Engineer: The target is the toxin component of a Fic family toxin-antitoxin system from Streptomyces, and the binder is a 68-residue minibinder.

Target sequence: MTAQNLLALAGELPGDPACEDLSKLDAVLARPCARYLGREVCGTDWLKAAAMLETAVRLRPLEKHNDLFAWVIARVFLDMNGHWLDAPPEAALDLVSDSRHGRVTVPQIAARLRKWAAG

Starting binder sequence: MKKYLKILRILLKIFKKKFNEEFEKKYDEYEDKIDDDDSDDPNSPVYQIKFHLFDTFNILIDILRKLL

This is the structural model for those sequences.
């Protein structure tokens, strides 16, 4: 997933919201690759998707629709890596709201995403 | 990724043509509040807009999976 891909996804959101700070998109993409003490912090696709979701919803890179953007990033990433989610819209909204307010950690976000895996 | 996003754009164009007039009026009214705290309240008009958008993108991504 690249910054150009994230900009293309943003262009499909209602109103084609502007991204005024491209460094925030770089931050979203950097989270899944983070390492600590020589070890990959996000060792699963679920943790990678959760990290991007959290970063996008909290840094708010777009003019509008950052909650939807965060969800779409996570869904598209998981789908492209062979993980298909069956997540009701209300459950997705709850996850994004909890993530935005700091009520859940990245591992907890990942656990919710994995719960919705259809396979 | 390029093929995935290209097809998503086509599906989204088709889906937007089918938005009913009432949803578009409500969206225009609450667009500036879409990221506000009120958007988390299930009883609010802005929450219902977000619900529909999340549902729409879920459906489009599901269709995309079946096509690819």
């Amino acid at each position: 997933m690249t910054a150009q891909n994230l900009l293309a996804l943003a262009g499909e959101l209602p109103g084609d919201p502007a991204c005024e700070d491209l460094s925030k998109l770089d931050a979203v993409l950097a989270r899944p690759c983070a390492r600590y003490l020589g070890r990959e912090v996000c060792g699963t696709d679920w943790l990678k998707a959760a990290a991007m979701l959290e970063t996008a919803v909290r840094l708010r890179p777009l003019e509008k629709h950052n909650d939807l953007f965060a969800w779409v990033i996570a869904r598209v990433f998981l789908d492209m890596n062979g993980h298909w989610l069956d997540a009701p819209p209300e459950a997705a909204l709850d996850l994004v709201s909890d993530s935005r307010h700091g009520r859940v950690t990245v591992p907890q976000i990942a656990a919710r995403l994995r719960k919705w895996a259809a396979g | 990724m390029k093929k995935y996003l290209k097809i998503l754009r086509i599906l989204l164009k088709i889906f937007k043509k089918k938005f009913n007039e009432e949803f578009e009026k409500k969206y225009d009214e609450y667009e500036d509040k879409i990221d506000d705290d009120d958007s988390d309240d299930p009883n609010s008009p802005v929450y219902q807009i977000k619900f529909h958008l999340f549902d729409t993108f879920n459906i489009l991504i599901d269709i995309l999976r079946k096509l690819l």

Nothing here is measured in a lab: the structures are modelled, and each effect is called from how a structure prediction model rates the interface. The first step is a single substitution in the binder's second helix, D55I. What does it do?

Analyst: It is computed to make almost no difference, so the starting design remains the best design so far. Binder Asp55 rests against the target's Pro89, and Ile55 does the same. Elsewhere, binder Asn58 loses its hydrogen bond to the backbone of target Ala87. Pro89 offers no charge for an aspartate to pair with, which may be why an uncharged side chain serves equally well.

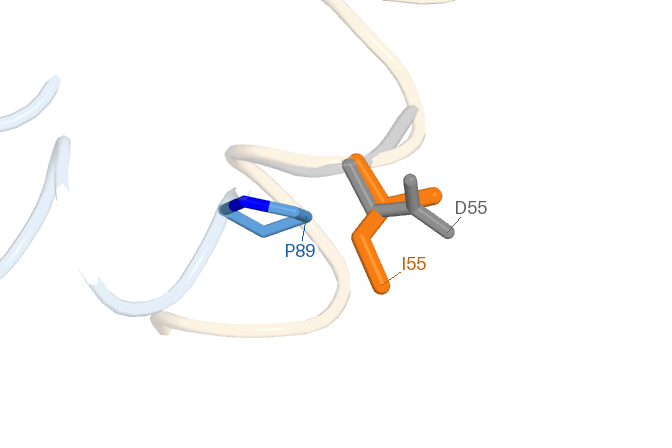
Close-up of D55I, with the old side chain in gray, the new one in orange and the target's Pro89 in blue. Each close-up shows one of several predicted models, with close polar atoms joined by dashes; a bond that most other predictions lack is treated as absent in the text.

Engineer: The next step starts again from the starting design and makes two substitutions: D40Y in the loop between the helices, and D55S in helix 2. How does the pair fare?

Analyst: The modelled interface neither improves nor deteriorates noticeably, and the pair is not kept. Binder Asp40 hydrogen-bonds to target Ser97 and forms a salt bridge with target Arg100, though it also sits near the like-charged Asp67. Tyr40 keeps the bond to Ser97 and lies against that residue, but has no charge to offer Arg100. Ser55 still touches Pro89. Nearby binder aspartates pick up new hydrogen bonds, Asp35 to target Asn66 and Asp38 to target His101, which may offset the lost salt bridge.

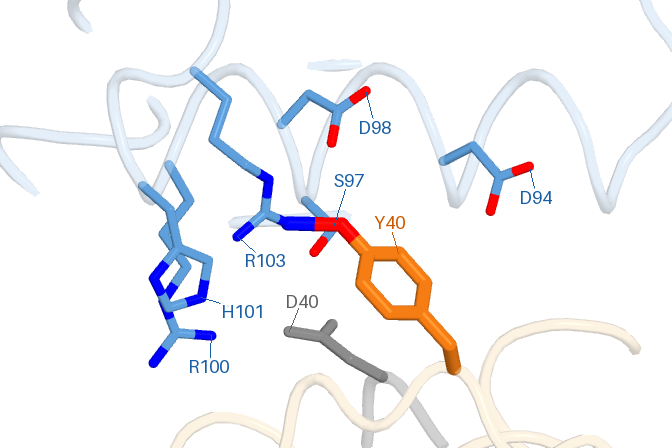
Close-up of D40Y, showing the target's Asp94, Ser97, Asp98, Arg100, His101 and Arg103.

Engineer: Now E31K, alone, near the end of helix 1. Does reversing the charge matter?

Analyst: Hardly: predicted binding is about unchanged, and the substitution is not carried forward. Binder Glu31 lies along target Lys64 and forms a salt bridge with it. Lys31 has the same sign of charge as Lys64, so the salt bridge goes and only a marginal contact remains. The likely inference is that this salt bridge contributes little to the prediction.

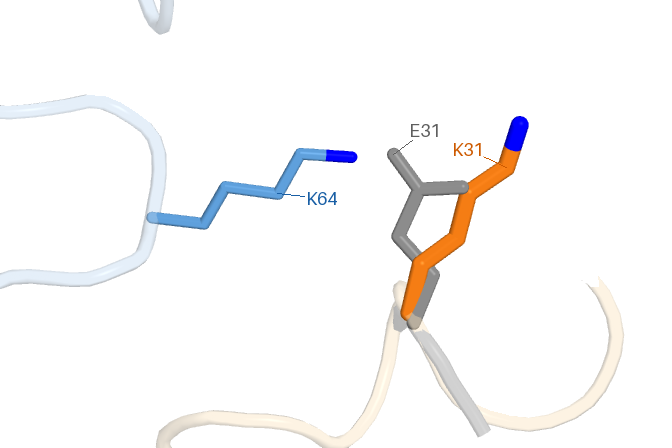
Close-up of E31K beside the target's Lys64.

Engineer: The same position again, this time E31A on the starting design. What happens when the side chain is mostly removed?

Analyst: It is expected to bind about as well as the best design so far, which stays in place. Alanine is small and uncharged, so the salt bridge to target Lys64 disappears and little contact is left. Together with E31K, this suggests that position 31 is tolerant: neither the negative charge nor the length of glutamate seems to be required.

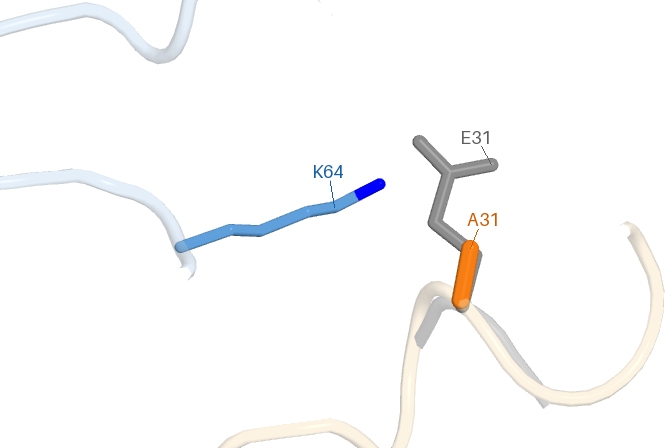
Close-up of E31A beside the target's Lys64.

Engineer: The next step combines three substitutions: D35Y in the connecting loop, with F54E and I61V in helix 2. What is the effect?

Analyst: The combination is computed to be strongly unfavorable and is dropped. In the best design so far, binder Phe54 sits among target Asp67, Leu68, Trp71, Ala92, Leu93 and Val96. Binder Asp35 forms a salt bridge with Arg60 and a hydrogen bond to the backbone of His65, while Ile61 touches Arg75 and Asp79. With the three changes, the model no longer places the binder with confidence, so the new contacts cannot be read. A charged glutamate in Phe54's largely greasy surroundings is a plausible cause, but nothing here separates it from the other two.

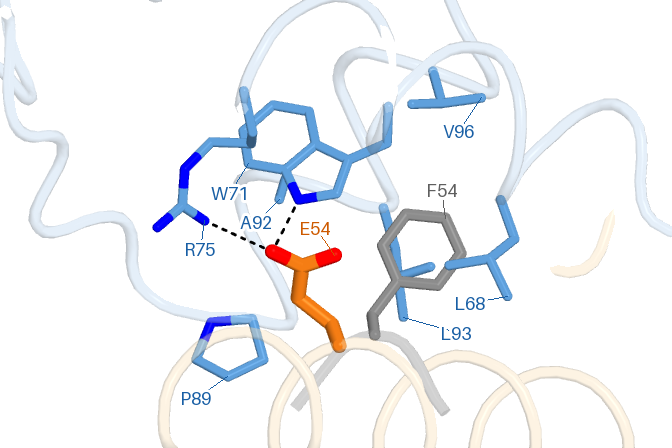
Close-up of F54E, with the target's Leu68, Trp71, Arg75, Pro89, Ala92, Leu93 and Val96.

Engineer: Another triple on the starting design: K16E in helix 1, S39T in the loop and K50R in helix 2. How does it compare?

Analyst: It is predicted neither to boost nor to diminish binding appreciably, so none of the three is kept. Binder Lys50 makes a salt bridge with target Asp67 and lies on Leu93, and Arg50 preserves both, presumably because it carries the same positive charge. Position 16 goes from a marginal contact with target Glu12 and Leu13 to none, and position 39 has no steady contact either way. Around them, binder Asp38 gains a salt bridge with Arg100, while binder Asp32 loses its own with Lys64.

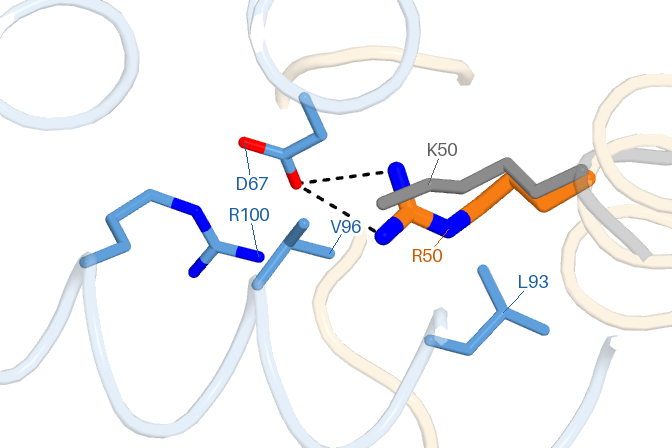
Close-up of K50R, with the target's Asp67, Leu93, Val96 and Arg100.

Engineer: Next come Y27F and E31R, both in helix 1, together with R65P in helix 2. Where does that leave the design?

Analyst: The modelled interface deteriorates severely, and the starting design stays in front. Binder Tyr27 normally touches target Pro14 and His65 and hydrogen-bonds to His65; Glu31 pairs with Lys64; Arg65 lies against Trp84. None of the replacements can be assessed by contact, because the model gives no trustworthy placement. Proline tends to disturb helices, so R65P is a reasonable suspect, but the three substitutions are never separated.

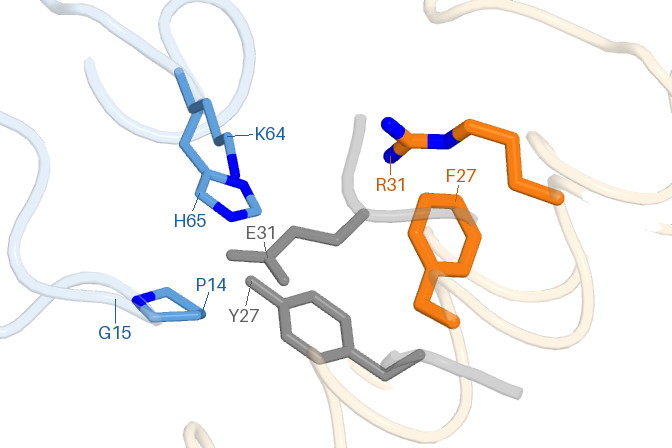
Close-up of Y27F and E31R, laid onto the earlier design's pose, with the target's Pro14, Gly15, Lys64 and His65.

Engineer: Position 65 comes up again, now as R65Y, paired with F57M, also in helix 2. What is the result?

Analyst: The predictions put it level with the best design so far, and the pair is not adopted. Binder Phe57 touches target Leu13, Leu68 and Val72; Met57 keeps the last two and gives up Leu13. Tyr65 holds on to Trp84 and adds a contact with Asp79. Methionine is still sizeable and greasy, which may be why it is tolerated here, although gains from Tyr65 could also be masking a small cost.

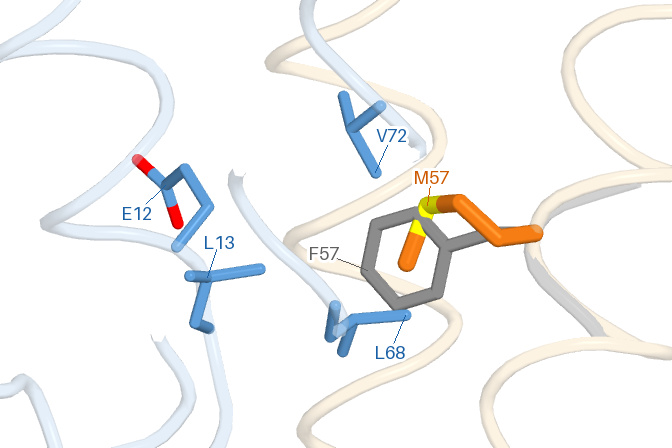
Close-up of F57M, with the target's Glu12, Leu13, Leu68 and Val72.

Engineer: The next pair is R9N in helix 1 and F51Y in helix 2. Does it help or hurt?

Analyst: Neither, to any clear extent; the computed interface is about as good as before, and the best design so far is unchanged. Binder Arg9 forms a salt bridge with target Glu12, and uncharged Asn9 cannot, leaving only faint contact. At position 51, tyrosine keeps every contact phenylalanine has, with target Pro89, Glu90 and Leu93, as one might expect from a side chain of similar size that is also aromatic. Binder Lys13 now reaches Glu12, which may partly make up for Arg9.

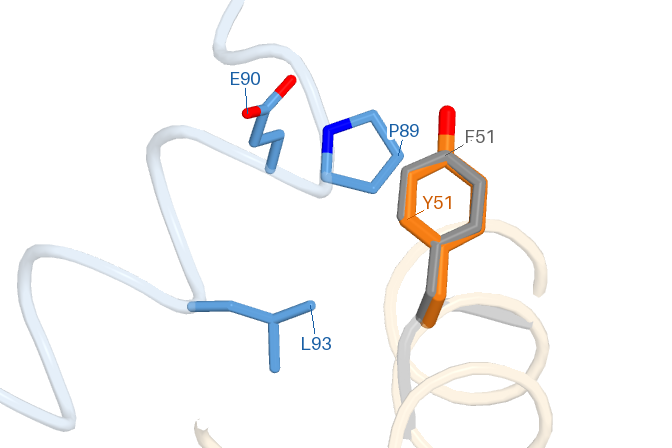
Close-up of F51Y, with the target's Pro89, Glu90 and Leu93.

Engineer: K18P puts a proline into helix 1. Does the design tolerate it?

Analyst: It appears to: predicted binding stays about the same, and the substitution is not taken up. Neither Lys18 nor Pro18 has a steady contact with the target, so the side chain has little to lose at the interface. The prediction shows no clear penalty for proline here, but that says nothing certain about how well the real helix would fold.

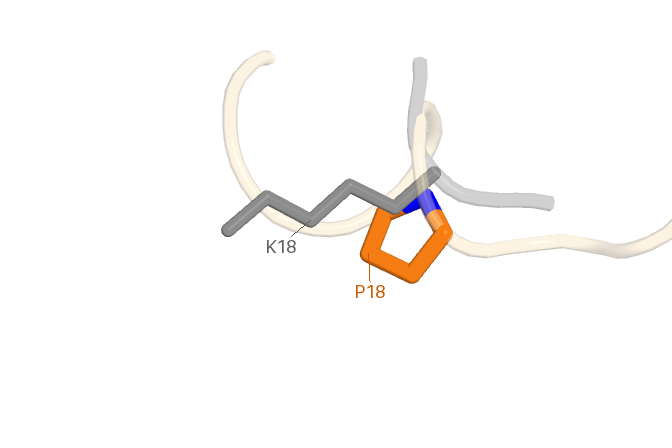
Close-up of K18P, where no target residue is close enough to be drawn.

Engineer: Next is I34V, alone, at the end of helix 1. Is the smaller side chain enough?

Analyst: It is computed to be neutral, so the starting design continues as the reference. Binder Ile34 rests against target His65, and Val34 does too. Both side chains are greasy and branched, and losing a single carbon does not remove the contact.

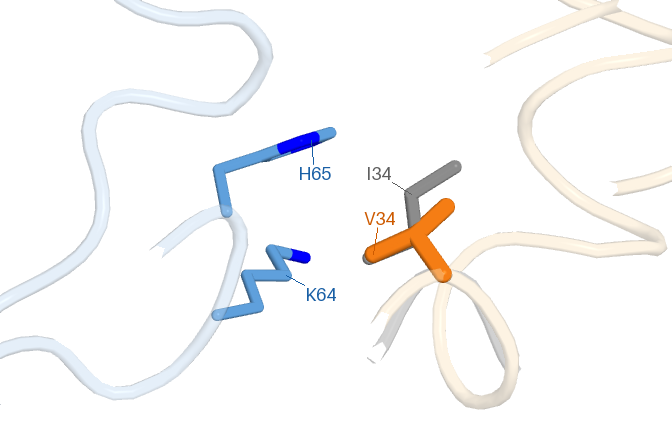
Close-up of I34V, with the target's Lys64 and His65.

Engineer: The next step changes three places: M1A at the start of the chain, L12Y in helix 1 and F54D in helix 2. What is predicted?

Analyst: A much weaker binder is expected, and all three are discarded. Before the change, binder Met1 touches target Met1, Asn5 and Met80, Leu12 touches Glu12, and Phe54 fills its place among Leu68, Trp71, Ala92 and Leu93. Afterwards the model has no reliable arrangement to show. As with F54E, an acidic side chain replaces a large aromatic one in greasy surroundings, a likely contributor but not an isolated one.

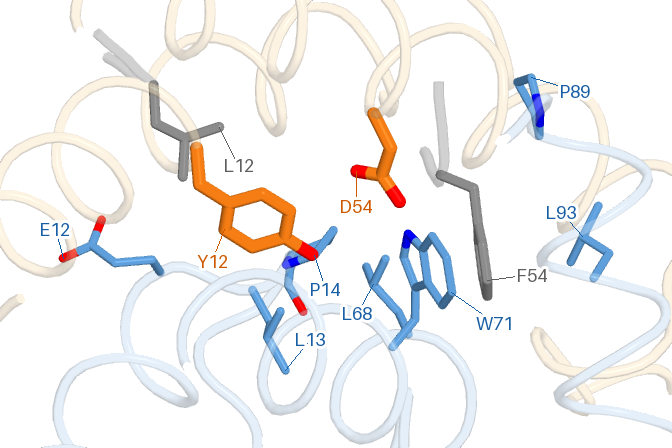
Close-up of F54D and L12Y, laid onto the earlier design's pose, with the target's Glu12, Leu13, Pro14, Leu68, Trp71, Pro89 and Leu93.

Engineer: What about a positive charge at that position? This step has F54K with F57M and N58D, all in helix 2.

Analyst: This trio is also computed to be highly unfavorable, and the best design so far holds. Binder Asn58 hydrogen-bonds to target Trp71 and Arg75 and to the backbone of Ala87, so three neighboring parts of the interface change at once. No confident placement survives to show what replaces them. F57M is roughly neutral when paired with R65Y, which shifts suspicion towards F54K and N58D without deciding between them.

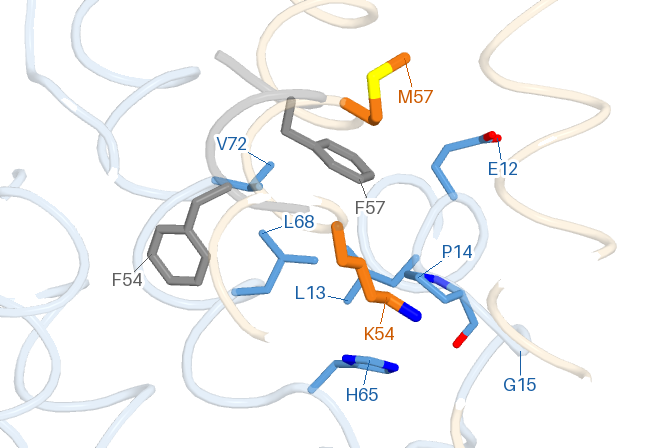
Close-up of F54K and F57M, laid onto the earlier design's pose, with the target's Glu12, Leu13, Pro14, Gly15, His65, Leu68 and Val72.

Engineer: And with no charge at all? The next pair is F54S and F57V.

Analyst: Predicted binding is again sharply diminished, and neither substitution is kept. Serine is small and polar, and valine is much smaller than phenylalanine, so together they probably leave the target's Leu68, Trp71, Val72 and Leu93 poorly covered. The placement is once more too uncertain to check this. Every step that replaces Phe54 so far fares far worse, but always with other changes alongside.

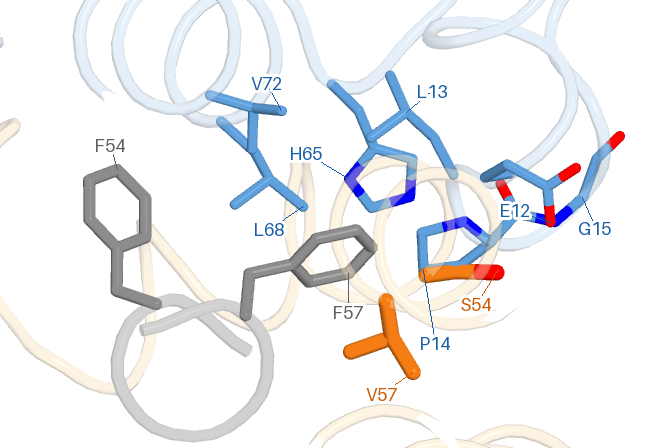
Close-up of F54S and F57V, laid onto the earlier design's pose, with the target's Glu12, Leu13, Pro14, Gly15, His65, Leu68 and Val72.

Engineer: Next is L53I, a single substitution in helix 2. Does so small a change register?

Analyst: Yes, the modelled interface improves, and L53I becomes part of the best design so far. Ile53 touches the same target residues as Leu53, Pro14 and Leu68, so its own contacts do not explain the gain. The first helix shifts its partners: binder Tyr4 reaches Trp84, Leu5 exchanges Leu9 for Met80, and Leu8 meets Leu9, while Arg9 loses its salt bridge with Glu12. Leucine and isoleucine are equally greasy but differ in shape, and a slightly better fit is possible, though unproven.

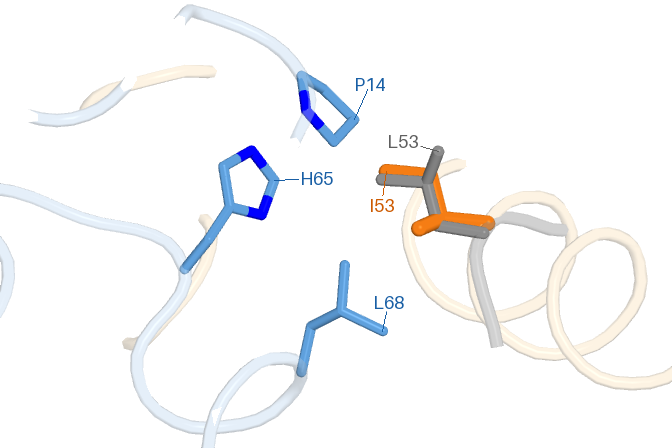
Close-up of L53I, with the target's Pro14, His65 and Leu68.

Engineer: Building on L53I, the next step is F15L in helix 1. What changes?

Analyst: It is predicted to diminish binding, so Phe15 stays. Binder Phe15 lies against target Pro14, and Leu15 has no steady contact with the target. Leucine is smaller and lacks the aromatic ring, which probably accounts for the lost contact. Binder Lys16 also loses a hydrogen bond to the backbone of Gly11, while binder Phe57 gains contacts with Leu13 and Pro14 that evidently do not compensate.

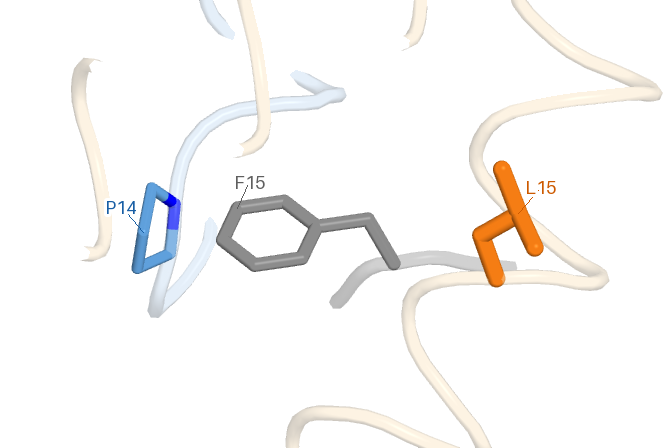
Close-up of F15L beside the target's Pro14.

Engineer: Now three substitutions on the L53I design: L5W in helix 1, with F51Y and N58F in helix 2. How do they do together?

Analyst: The set is computed to be favorable, and all three join L53I in the best design so far. Binder Asn58 gives up hydrogen bonds to target Arg75 and to the backbone of Ala87; in exchange, Phe58 covers Trp71, Pro88, Pro89 and Ala92. Trp5 touches Asn5 and Leu9, where Leu5 touched Asn5 and Met80. Tyr51 keeps the contacts of Phe51. Salt bridges from binder Arg9 and Lys13 to Glu12 also appear. Greasy, aromatic Phe58 seems well suited to its new neighbors, but the gain belongs to the set, not to any one member.

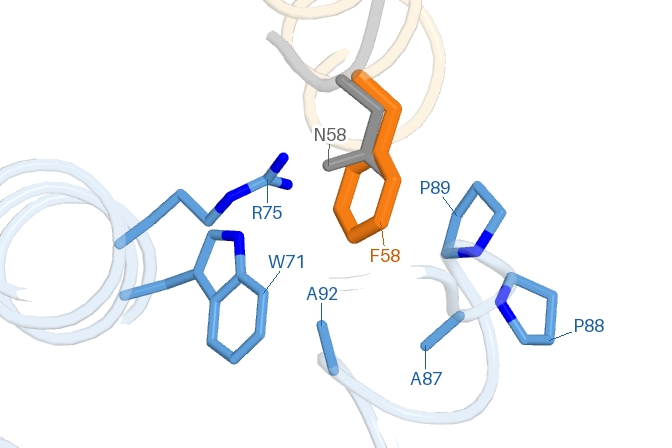
Close-up of N58F, with the target's Trp71, Arg75, Ala87, Pro88, Pro89 and Ala92.

Engineer: On top of those, the next step adds E31S in helix 1, and I59K and I61M in helix 2. What is the outcome?

Analyst: A stronger binder is expected, and the three substitutions are carried forward. Ser31 hydrogen-bonds to target Lys64, which Glu31 merely touches in this version of the design. Met61 keeps Ile61's contact with Arg75 and adds Trp84, perhaps because methionine is longer. Position 59 has no steady target contact before or after. Binder Leu68 lets go of Trp84. Which of the three matters most remains open.

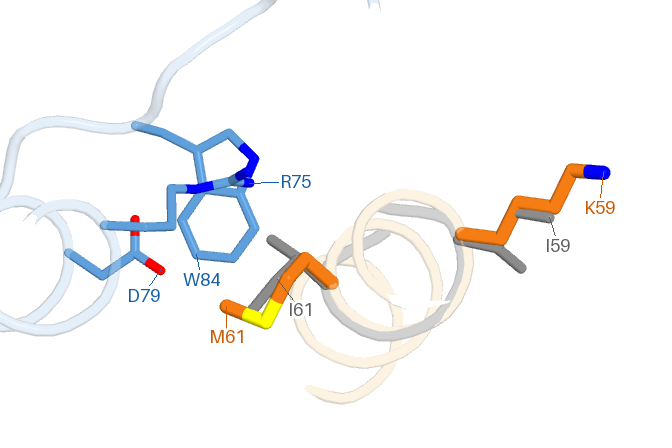
Close-up of I61M and I59K, with the target's Arg75, Asp79 and Trp84.

Engineer: The following step changes M1S at the chain start and D36T in the loop. Does this pair add anything?

Analyst: It is predicted to boost binding, and both substitutions are kept. The contacts explain this poorly: binder Met1 touches target Met80 and Ser1 touches nothing steadily, while Thr36 makes only slight contact with Arg100. Elsewhere, binder Trp5 gains Val76, and binder Asp40 moves out of the close approach to like-charged Asp67. Removing a negative charge at position 36 might ease crowding near Asp67, but that is a guess.

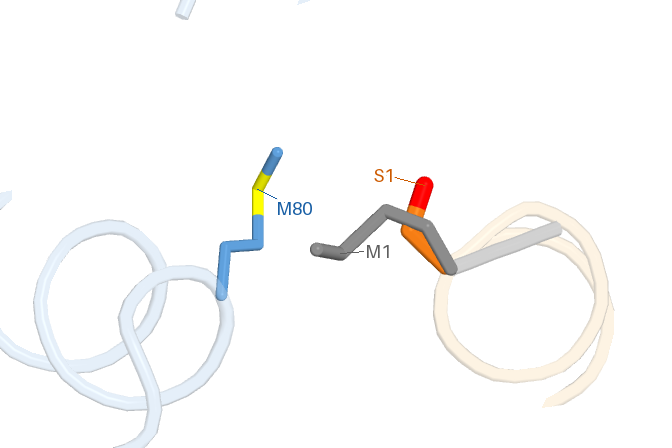
Close-up of M1S beside the target's Met80.

Engineer: Which design ends up best, and how far is it from the start?

Analyst: The best is the version from this last step, computed to be far better than the starting design. It carries M1S, L5W, E31S, D36T, F51Y, L53I, N58F, I59K and I61M.

Final binder sequence: SKKYWKILRILLKIFKKKFNEEFEKKYDEYSDKIDTDDSDDPNSPVYQIKYHIFDTFFKLMDILRKLL

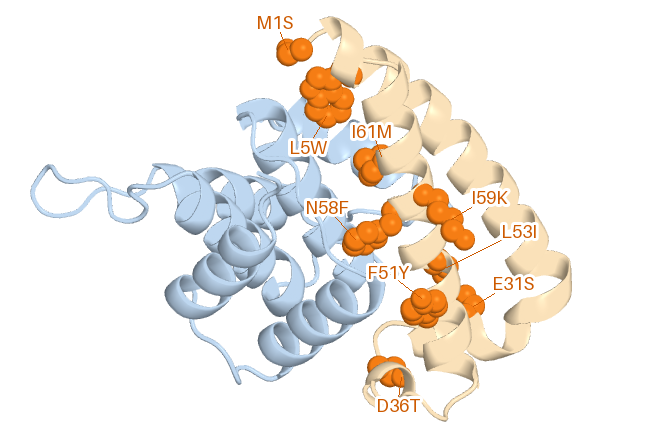
The whole final complex, with the target in pale blue, the binder in pale orange and the side chains that differ from the start as orange spheres.

Engineer: What does this target want from a binder, then?

Analyst: Above all, the predictions favor greasy, mostly aromatic side chains along helix 2. Phe54, against target Leu68, Trp71, Ala92 and Leu93, looks central: glutamate, aspartate, lysine and serine there all appear in designs that fare far worse, though never alone. Phenylalanine at 58 extends the same patch towards Pro88 and Pro89, and position 51 accepts phenylalanine or tyrosine. Isoleucine at 53 is the one gain tied to a single substitution. Position 57 seems to accept methionine; valine appears only in a failing pair.

On helix 1, Phe15 is worth keeping against Pro14, since leucine alone is predicted to be worse. Tryptophan at 5 suits the surface around Leu9, Val76 and Met80, with the caution that it arrives alongside other changes.

Charge belongs at the rim. A positive side chain at 50 can pair with Asp67, while Arg9, Lys13 and Lys16 can pair with Glu12. Binder Asp32 and Asp40 can pair with Lys64 and Arg100. Single salt bridges look replaceable, however: position 31 tolerates lysine or alanine, and tyrosine at 40 comes at no clear cost. Positions 34 and 55 are similarly forgiving.

What to avoid is a charged or small side chain at 54 and, more tentatively, proline at 65 or aspartate at 58, each seen only within a failing combination. All of this describes what the model prefers; whether any of these designs really binds is unknown.